Q: What is the target?

A: It is the 2,3-diphosphoglycerate-dependent phosphoglycerate mutase of Bacillales, a glycolytic enzyme. The site is mostly helices and loops, with aromatic and aliphatic side chains among charged ones.

Q: The target sequence is: MGDTMVIALLRHGLTAANERKAYIGWTDAPLSGKGRNMLYEKGRPVSKYDWISTSDLLRTKETAAFWFPEQILHSVSAFREINFGDWEGKTYEQLKELPEYCKWLNAPFTNAPTNGESFAELIERVDRGWNHLIKQSTRNNRMAVVTHGGVIRYLLSKYGVTERDFWDYTISPGEGIELIWSHKESFRRKERCTLLQEVAFTGKKAGQ

The starting minibinder, 71 residues long, is: DPRLFARFMVVEAIIRQLFSKYGDNEKAKKLYKRARKKIFSLFKIFKNVNGPQLIKLVEYLFAFLDDDEEQ

Predicted starting complex, target first:
């Protein structure tokens, strides 16, 4: 089928903030030593992609550089994680009694962390990033996006096979999922994909 | 519904933090999966509560599931 379209949504490797379960968005943190070791052990995606995009944050570029060492990486700032503003580096336990945090929990779509983004703002810019992918699909049938947890979940909520996929799939650091459209035109019309497939990695034991 | 999506994203963050006290062992993974299933089955409640109520509901669910696993 020469008309199939594939978008791989790939989550960057582990950072120190992820290890602490701290909020991290626009803070430009590198992969942790543990995160790098886990990527090396897991290996690279088995499938090949015609076009590789990342967010403009270091952790996605580092991860993509390991996964796709001979390919050009296209930085797309629209694919950044949500900006947690003043809450960057802090945990739920540190924030849970803060009135601003409770207010945000009440209506996170419209409310934002101080100096941060609401989910409405995240959605708007990620949609612009998706429109860029549609433009690139003219010459590319299999594209990868190395991005962040919140971005992947939003895109699954909108373009997964069902509305539940954003919740039913857990995409951990260093993992990914392919969204597959039977026809490229369906992808360009912003329809839901027809199939989801977890990304396989070379370090994974084959068979059995 | 993007508002529901946003609500579940903050719920997931809270759950992940609450289960961090168990580390990355098999018990923590099972509790995390059970919590996610329960929360999704209660989506009507979770979409209609305010922030303080959301915190209490998630923490109550965590305590309930934690007690069940300890037995």
């Amino acid at each position: 089928m020469g008309d199939t379209m594939v978008i791989a949504l790939l989550r960057h490797g582990l950072t120190a903030a992820n290890e602490r379960k701290a909020y991290i968005g626009w803070t430009d943190a590198p992969l942790s030593g543990k995160g790098r070791n886990m990527l090396y052990e897991k290996g690279r995606p088995v499938s090949k992609y015609d076009w590789i995009s990342t967010s403009d944050l270091l952790r996605t570029k580092e991860t993509a550089a390991f996964w796709f060492p001979e390919q050009i990486l296209h930085s797309v700032s629209a694919f950044r994680e949500i900006n947690f503003g003043d809450w960057e580096g802090k945990t739920y336990e540190q924030l849970k009694e803060l009135p601003e945090y409770c207010k945000w929990l009440n209506a996170p779509f419209t409310n934002a962390p101080t100096n941060g983004e609401s989910f409405a703002e995240l959605i708007e810019r990620v949609d612009r990033g998706w429109n860029h992918l549609i433009k690139q699909s003219t010459r590319n049938n299999r594209m990868a996006v190395v991005t962040h947890g919140g971005v992947i979940r939003y895109l699954l909520s909108k373009y997964g096979v069902t509305e539940r996929d954003f919740w039913d799939y857990t995409i951990s650091p260093g993992e990914g999922i392919e969204l597959i459209w039977s026809h490229k035109e369906s992808f360009r019309r912003k329809e839901r994909c027809t199939l989801l497939q977890e990304v396989a990695f070379t370090g994974k034991k084959a068979g059995q | 519904d993007p508002r529901l999506f946003a609500r579940f994203m903050v719920v997931e963050a809270i759950i992940r933090q609450l289960f961090s006290k168990y580390g990355d062992n098999e018990k923590a993974k099972k509790l995390y999966k059970r919590a996610r299933k329960k929360i999704f089955s209660l989506f009507k409640i979770f979409k209609n509560v305010n922030g303080p109520q959301l915190i209490k509901l998630v923490e109550y669910l965590f305590a309930f599931l934690d007690d069940d696993e300890e037995q």

How do they meet?

A: Every structure and outcome here comes from computation rather than measurement. Binder helix 1 runs across target F109, F119, L105 and Y92. Helix 2 meets target W167, and helix 3 reaches target C102 and K96. Each mutant is built on the current lead, initially this design, and compared with it.

Q: Would the binder bind better or worse after F8A/F46N?

A: Worse, by prediction, with no reliable pose. In the lead, F8 of helix 1 rests against target F166 and W167, while F46 of helix 2 has no steady contact. Lost aromatic packing is plausible, but neither change is isolated.

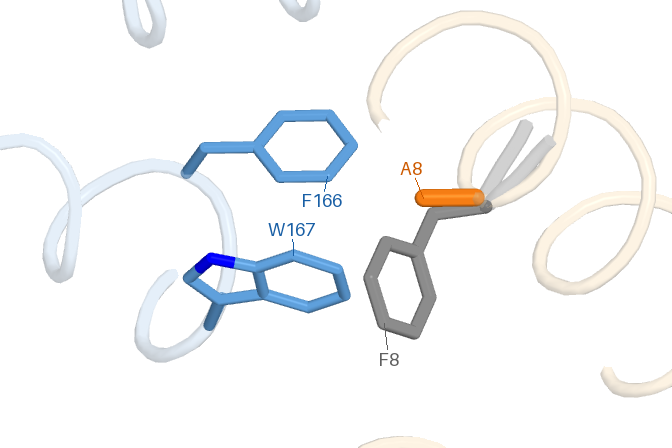
F8A beside target F166 and W167, with the old side chain gray, the new one orange and target residues blue. Throughout, dashed lines are the polar contacts of just the one model drawn; the description keeps to bonds found in a majority of the models.

Q: Give a verdict on F40L/E59M: tighter, looser or the same?

A: Far looser is the prediction, and the placement is uncertain. The pair may cost two anchors: F40 of helix 2 lies against target R164 and W167, and E59 of helix 3 hydrogen-bonds to target Y92 and pairs with target K96.

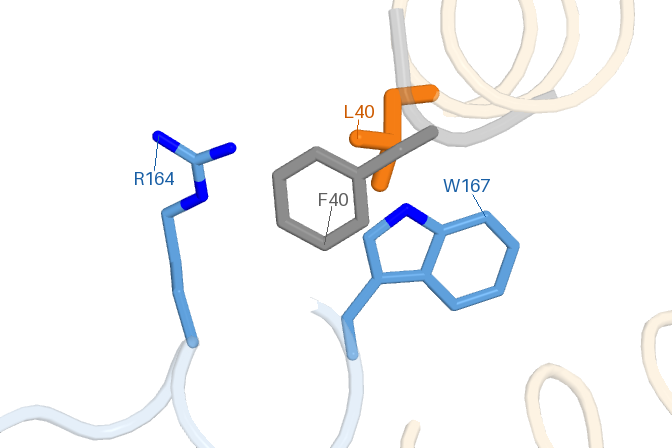
F40L with target R164 and W167.

Q: Summarise the binding consequence of P2F.

A: Predicted binding is essentially unaltered, so the lead stays. At the start of helix 1, phenylalanine keeps proline's contact with target F109 and adds I123, Y154 and K158. Contacts elsewhere disappear, including binder E59's salt bridge, perhaps offsetting the gain.

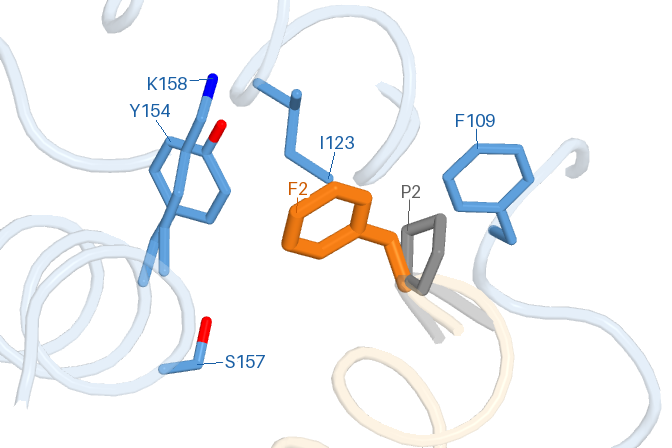
P2F with target F109, I123, Y154 and K158.

Q: Does D24P give the target a stronger partner?

A: No, a weaker one is expected. Binder D24 sits in a loop without steady target contact, and the mutant has no dependable pose, so contacts offer no explanation. Proline might strain the loop.

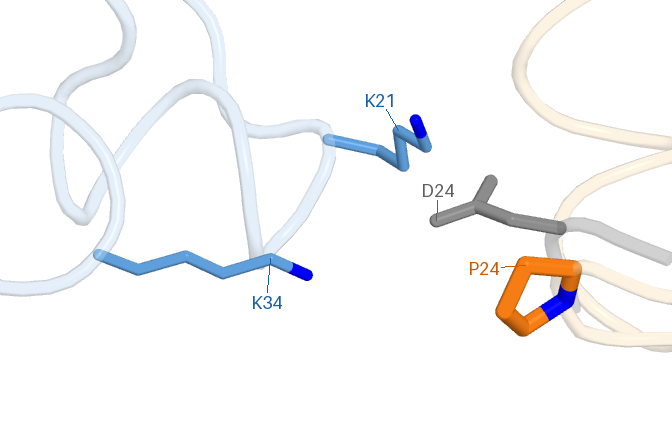
D24P with target K21 and K34.

Q: Predict the consequence of F5V/R36V for target engagement.

A: Probably no change, and the lead stays. In helix 1, V5 retains target F119 and F166 but trades R153 and Y154 for S157. In helix 2, V36 loses arginine's hydrogen bonds and packing with target W167. Removing a positive charge near target R153 may compensate.

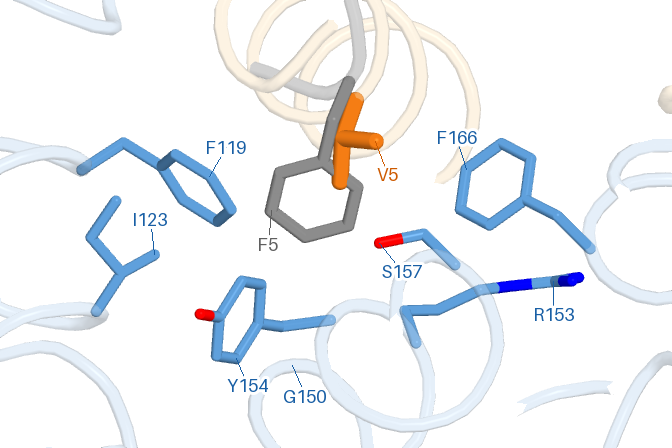
F5V with target F119, R153, Y154, S157 and F166.

Q: Is binding better or worse after M9D/L54W?

A: Far worse in the prediction, which finds no trustworthy pose. M9 of helix 1 nestles against target F119 and R153, while L54 of helix 3 only grazes target L105. Burying a charge, adding bulk or both could be responsible.

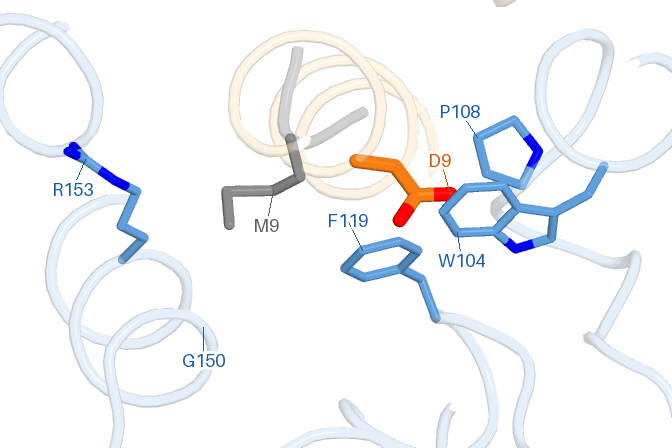
M9D, laid onto the earlier design's pose, with target W104, F119 and R153.

Q: What is the verdict on P2I/I14M?

A: Much looser binding is computed, without a clear placement. In the lead's helix 1, P2 touches target F109, and I14 meets target Y92 and L105. Both replacements are hydrophobic, suggesting that shape matters at one position or both.

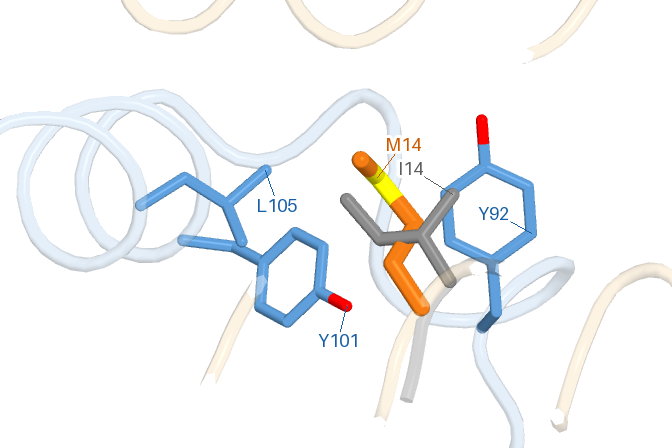
I14M with target Y92, Y101 and L105.

Q: Sum up what R3W/Q17L does to binding.

A: Predicted binding is greatly reduced, and the pose is unresolved. In helix 1, R3 contacts target F109, and Q17 lies against target K21 and Y92. Hydrophobic replacements may suit these spots poorly, though their separate effects are unknown.

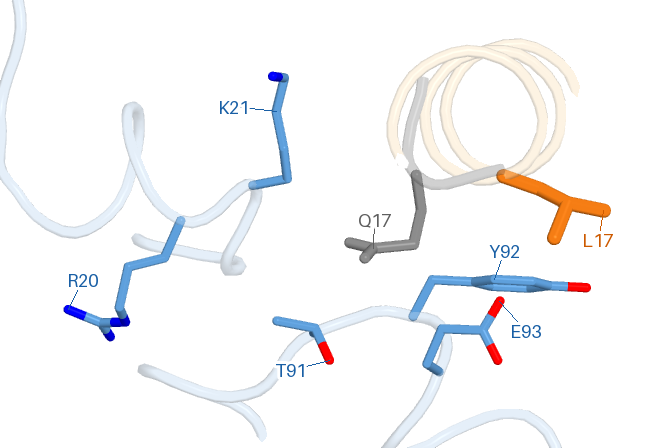
Q17L with target K21 and Y92.

Q: Does R16E/S20F make a stronger partner than the current lead?

A: Yes, a stronger one by prediction, and it becomes the lead. In helix 1, position 16 swaps contact with target K21 for a salt bridge to target R11. F20 covers target E19, R20 and K21, where serine reaches only K21. Charge matching and broader packing may both contribute.

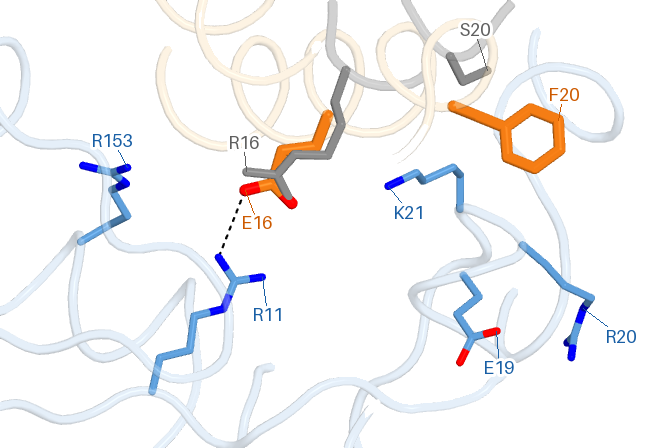
R16E and S20F with target R11, E19, R20 and K21.

Q: What should R7A do to engagement?

A: Much weaker engagement is predicted, with no reliable pose. R7 of helix 1 hydrogen-bonds to the backbone of target L105 and leans on target N106 and P108. Alanine has neither the reach nor the side-chain donors, which likely explains the loss.

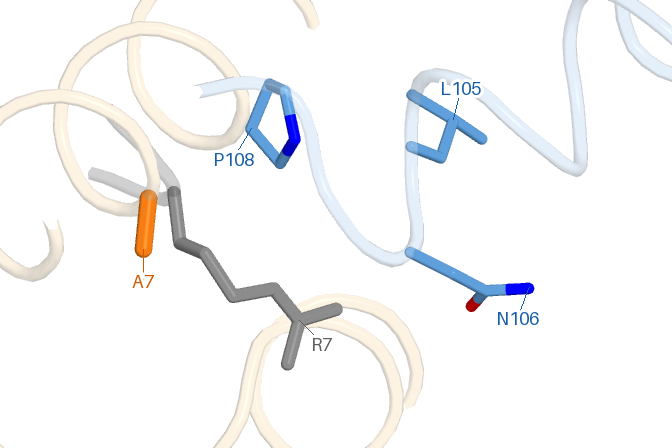
R7A with target L105, N106 and P108.

Q: Would I14Q bind better or worse?

A: Worse, as modelled. Glutamine keeps target Y92 but loses L105, and binder R7 and Q17 lose hydrogen bonds to the target backbone. This hydrophobic patch seems to prefer isoleucine to a polar amide.

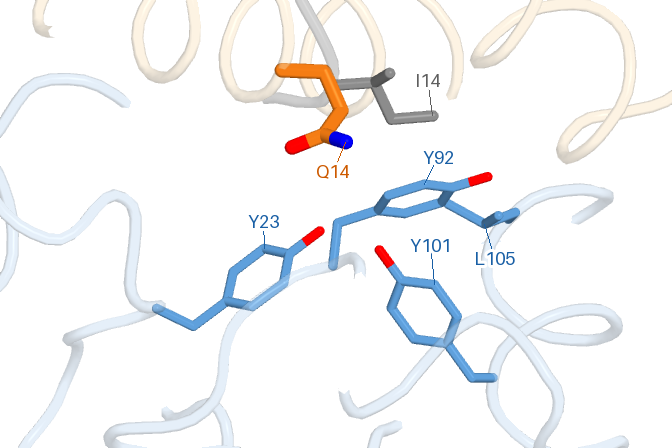
I14Q with target Y23, Y92, Y101 and L105.

Q: Is F5L/E16N tighter, looser or the same?

A: Looser, by prediction. L5 keeps target S157 and F166 but loses I123, R153 and Y154. N16 touches target K21 instead of pairing with R11. Either loss could matter, though the earlier F5V mutant cautions against blaming the missing ring alone.

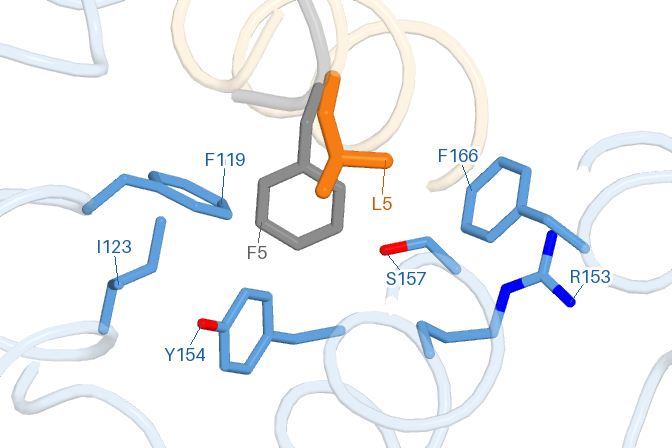
F5L with target I123, R153, Y154, S157 and F166.

Q: Summarise the effect of A13D.

A: Predicted binding is enhanced, making this the current lead. Like alanine, D13 of helix 1 sits against target Y23. Binder E12, R36 and I39 gain contacts with target W167, while binder E16 loses its salt bridge. The acid may suit the positive charge of nearby target R153, although no salt bridge from D13 appears.

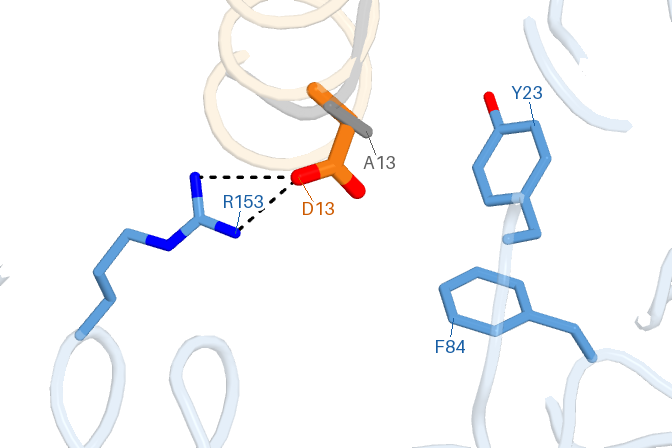
A13D with target Y23, F84 and R153.

Q: Does I14V/R36K give the target a stronger partner?

A: No, a weaker one is predicted. K36 preserves the contacts with target W167 and adds a hydrogen bond to target T170. The shorter V14 loses target L105, and binder helix 3 loses contacts with target K96. That points toward valine without isolating it.

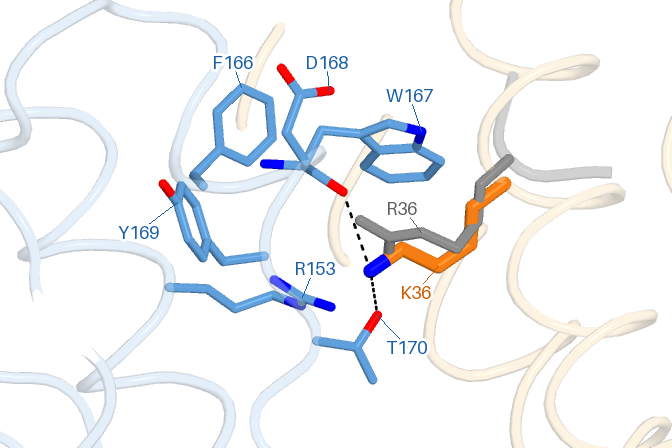
R36K with target R153, W167 and T170.

Q: Predict engagement after R7Y.

A: Weaker engagement is expected. Tyrosine hydrogen-bonds to the backbone of target N106, whereas arginine in this lead also reaches that of L105. Binder V10 and I14 lose target L105 too, suggesting that the ring shifts helix 1.

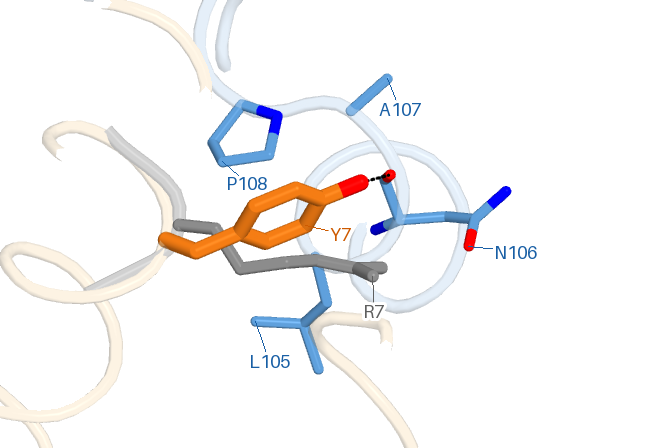
R7Y with target L105, N106 and P108.

Q: Would binding be better or worse after K21Q/Y60K?

A: Better, by prediction, and both changes are kept. Binder loop residue 21, previously without steady contact, now just brushes target K21. Position 60 in helix 3 has no steady contact either way. Binder I15 gains target W167, and binder Y32 and R36 gain target T170. Less lysine-to-lysine repulsion is possible, but direct contacts explain little.

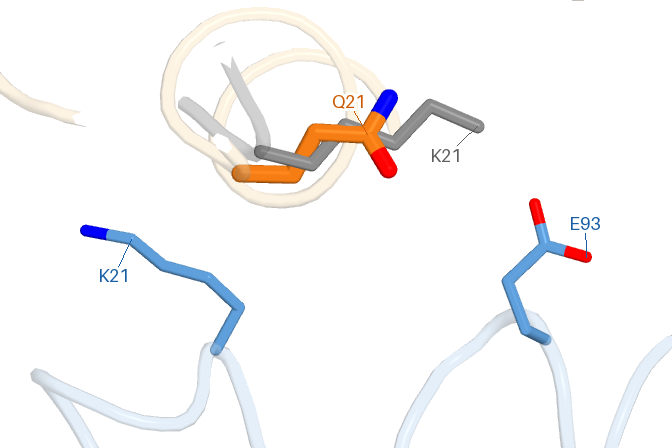
Binder K21Q with target K21 and E93.

Q: Which design is best overall?

A: The one carrying A13D/R16E/S20F/K21Q/Y60K, predicted to bind far better than the start, with a confidently modelled interface. Its sequence is: DPRLFARFMVVEDIIEQLFFQYGDNEKAKKLYKRARKKIFSLFKIFKNVNGPQLIKLVEKLFAFLDDDEEQ

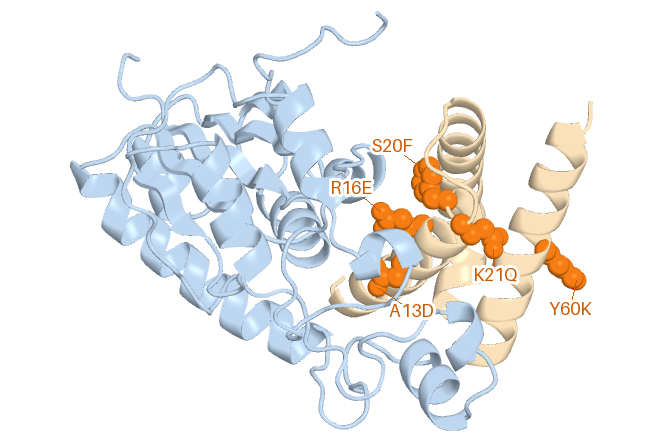
The final complex, with the target pale blue, the binder pale orange and side chains that differ from the start as orange spheres.

Q: What does this target want from a binder?

A: The predictions favor a hydrophobic face on helix 1: F5, F8, M9 and V10 against target F166, W167, F119 and W104, with isoleucine at 14 spanning target Y92 and L105. Single changes support that isoleucine, aspartate at 13, and arginine at 7 for backbone hydrogen bonding. Near the target's basic residues, they favor less positive charge and broader packing, though binder E16/F20 and Q21/K60 are supported only as pairs. Binder F40 and E59 supply aromatic packing and a salt bridge on the flanks.

They disfavor alanine or tyrosine at binder position 7, glutamine at 14 and proline at 24. With less certainty, they also argue against shrinking binder F8, F40 or I14, putting a charge at 9, or making 17 or 59 hydrophobic.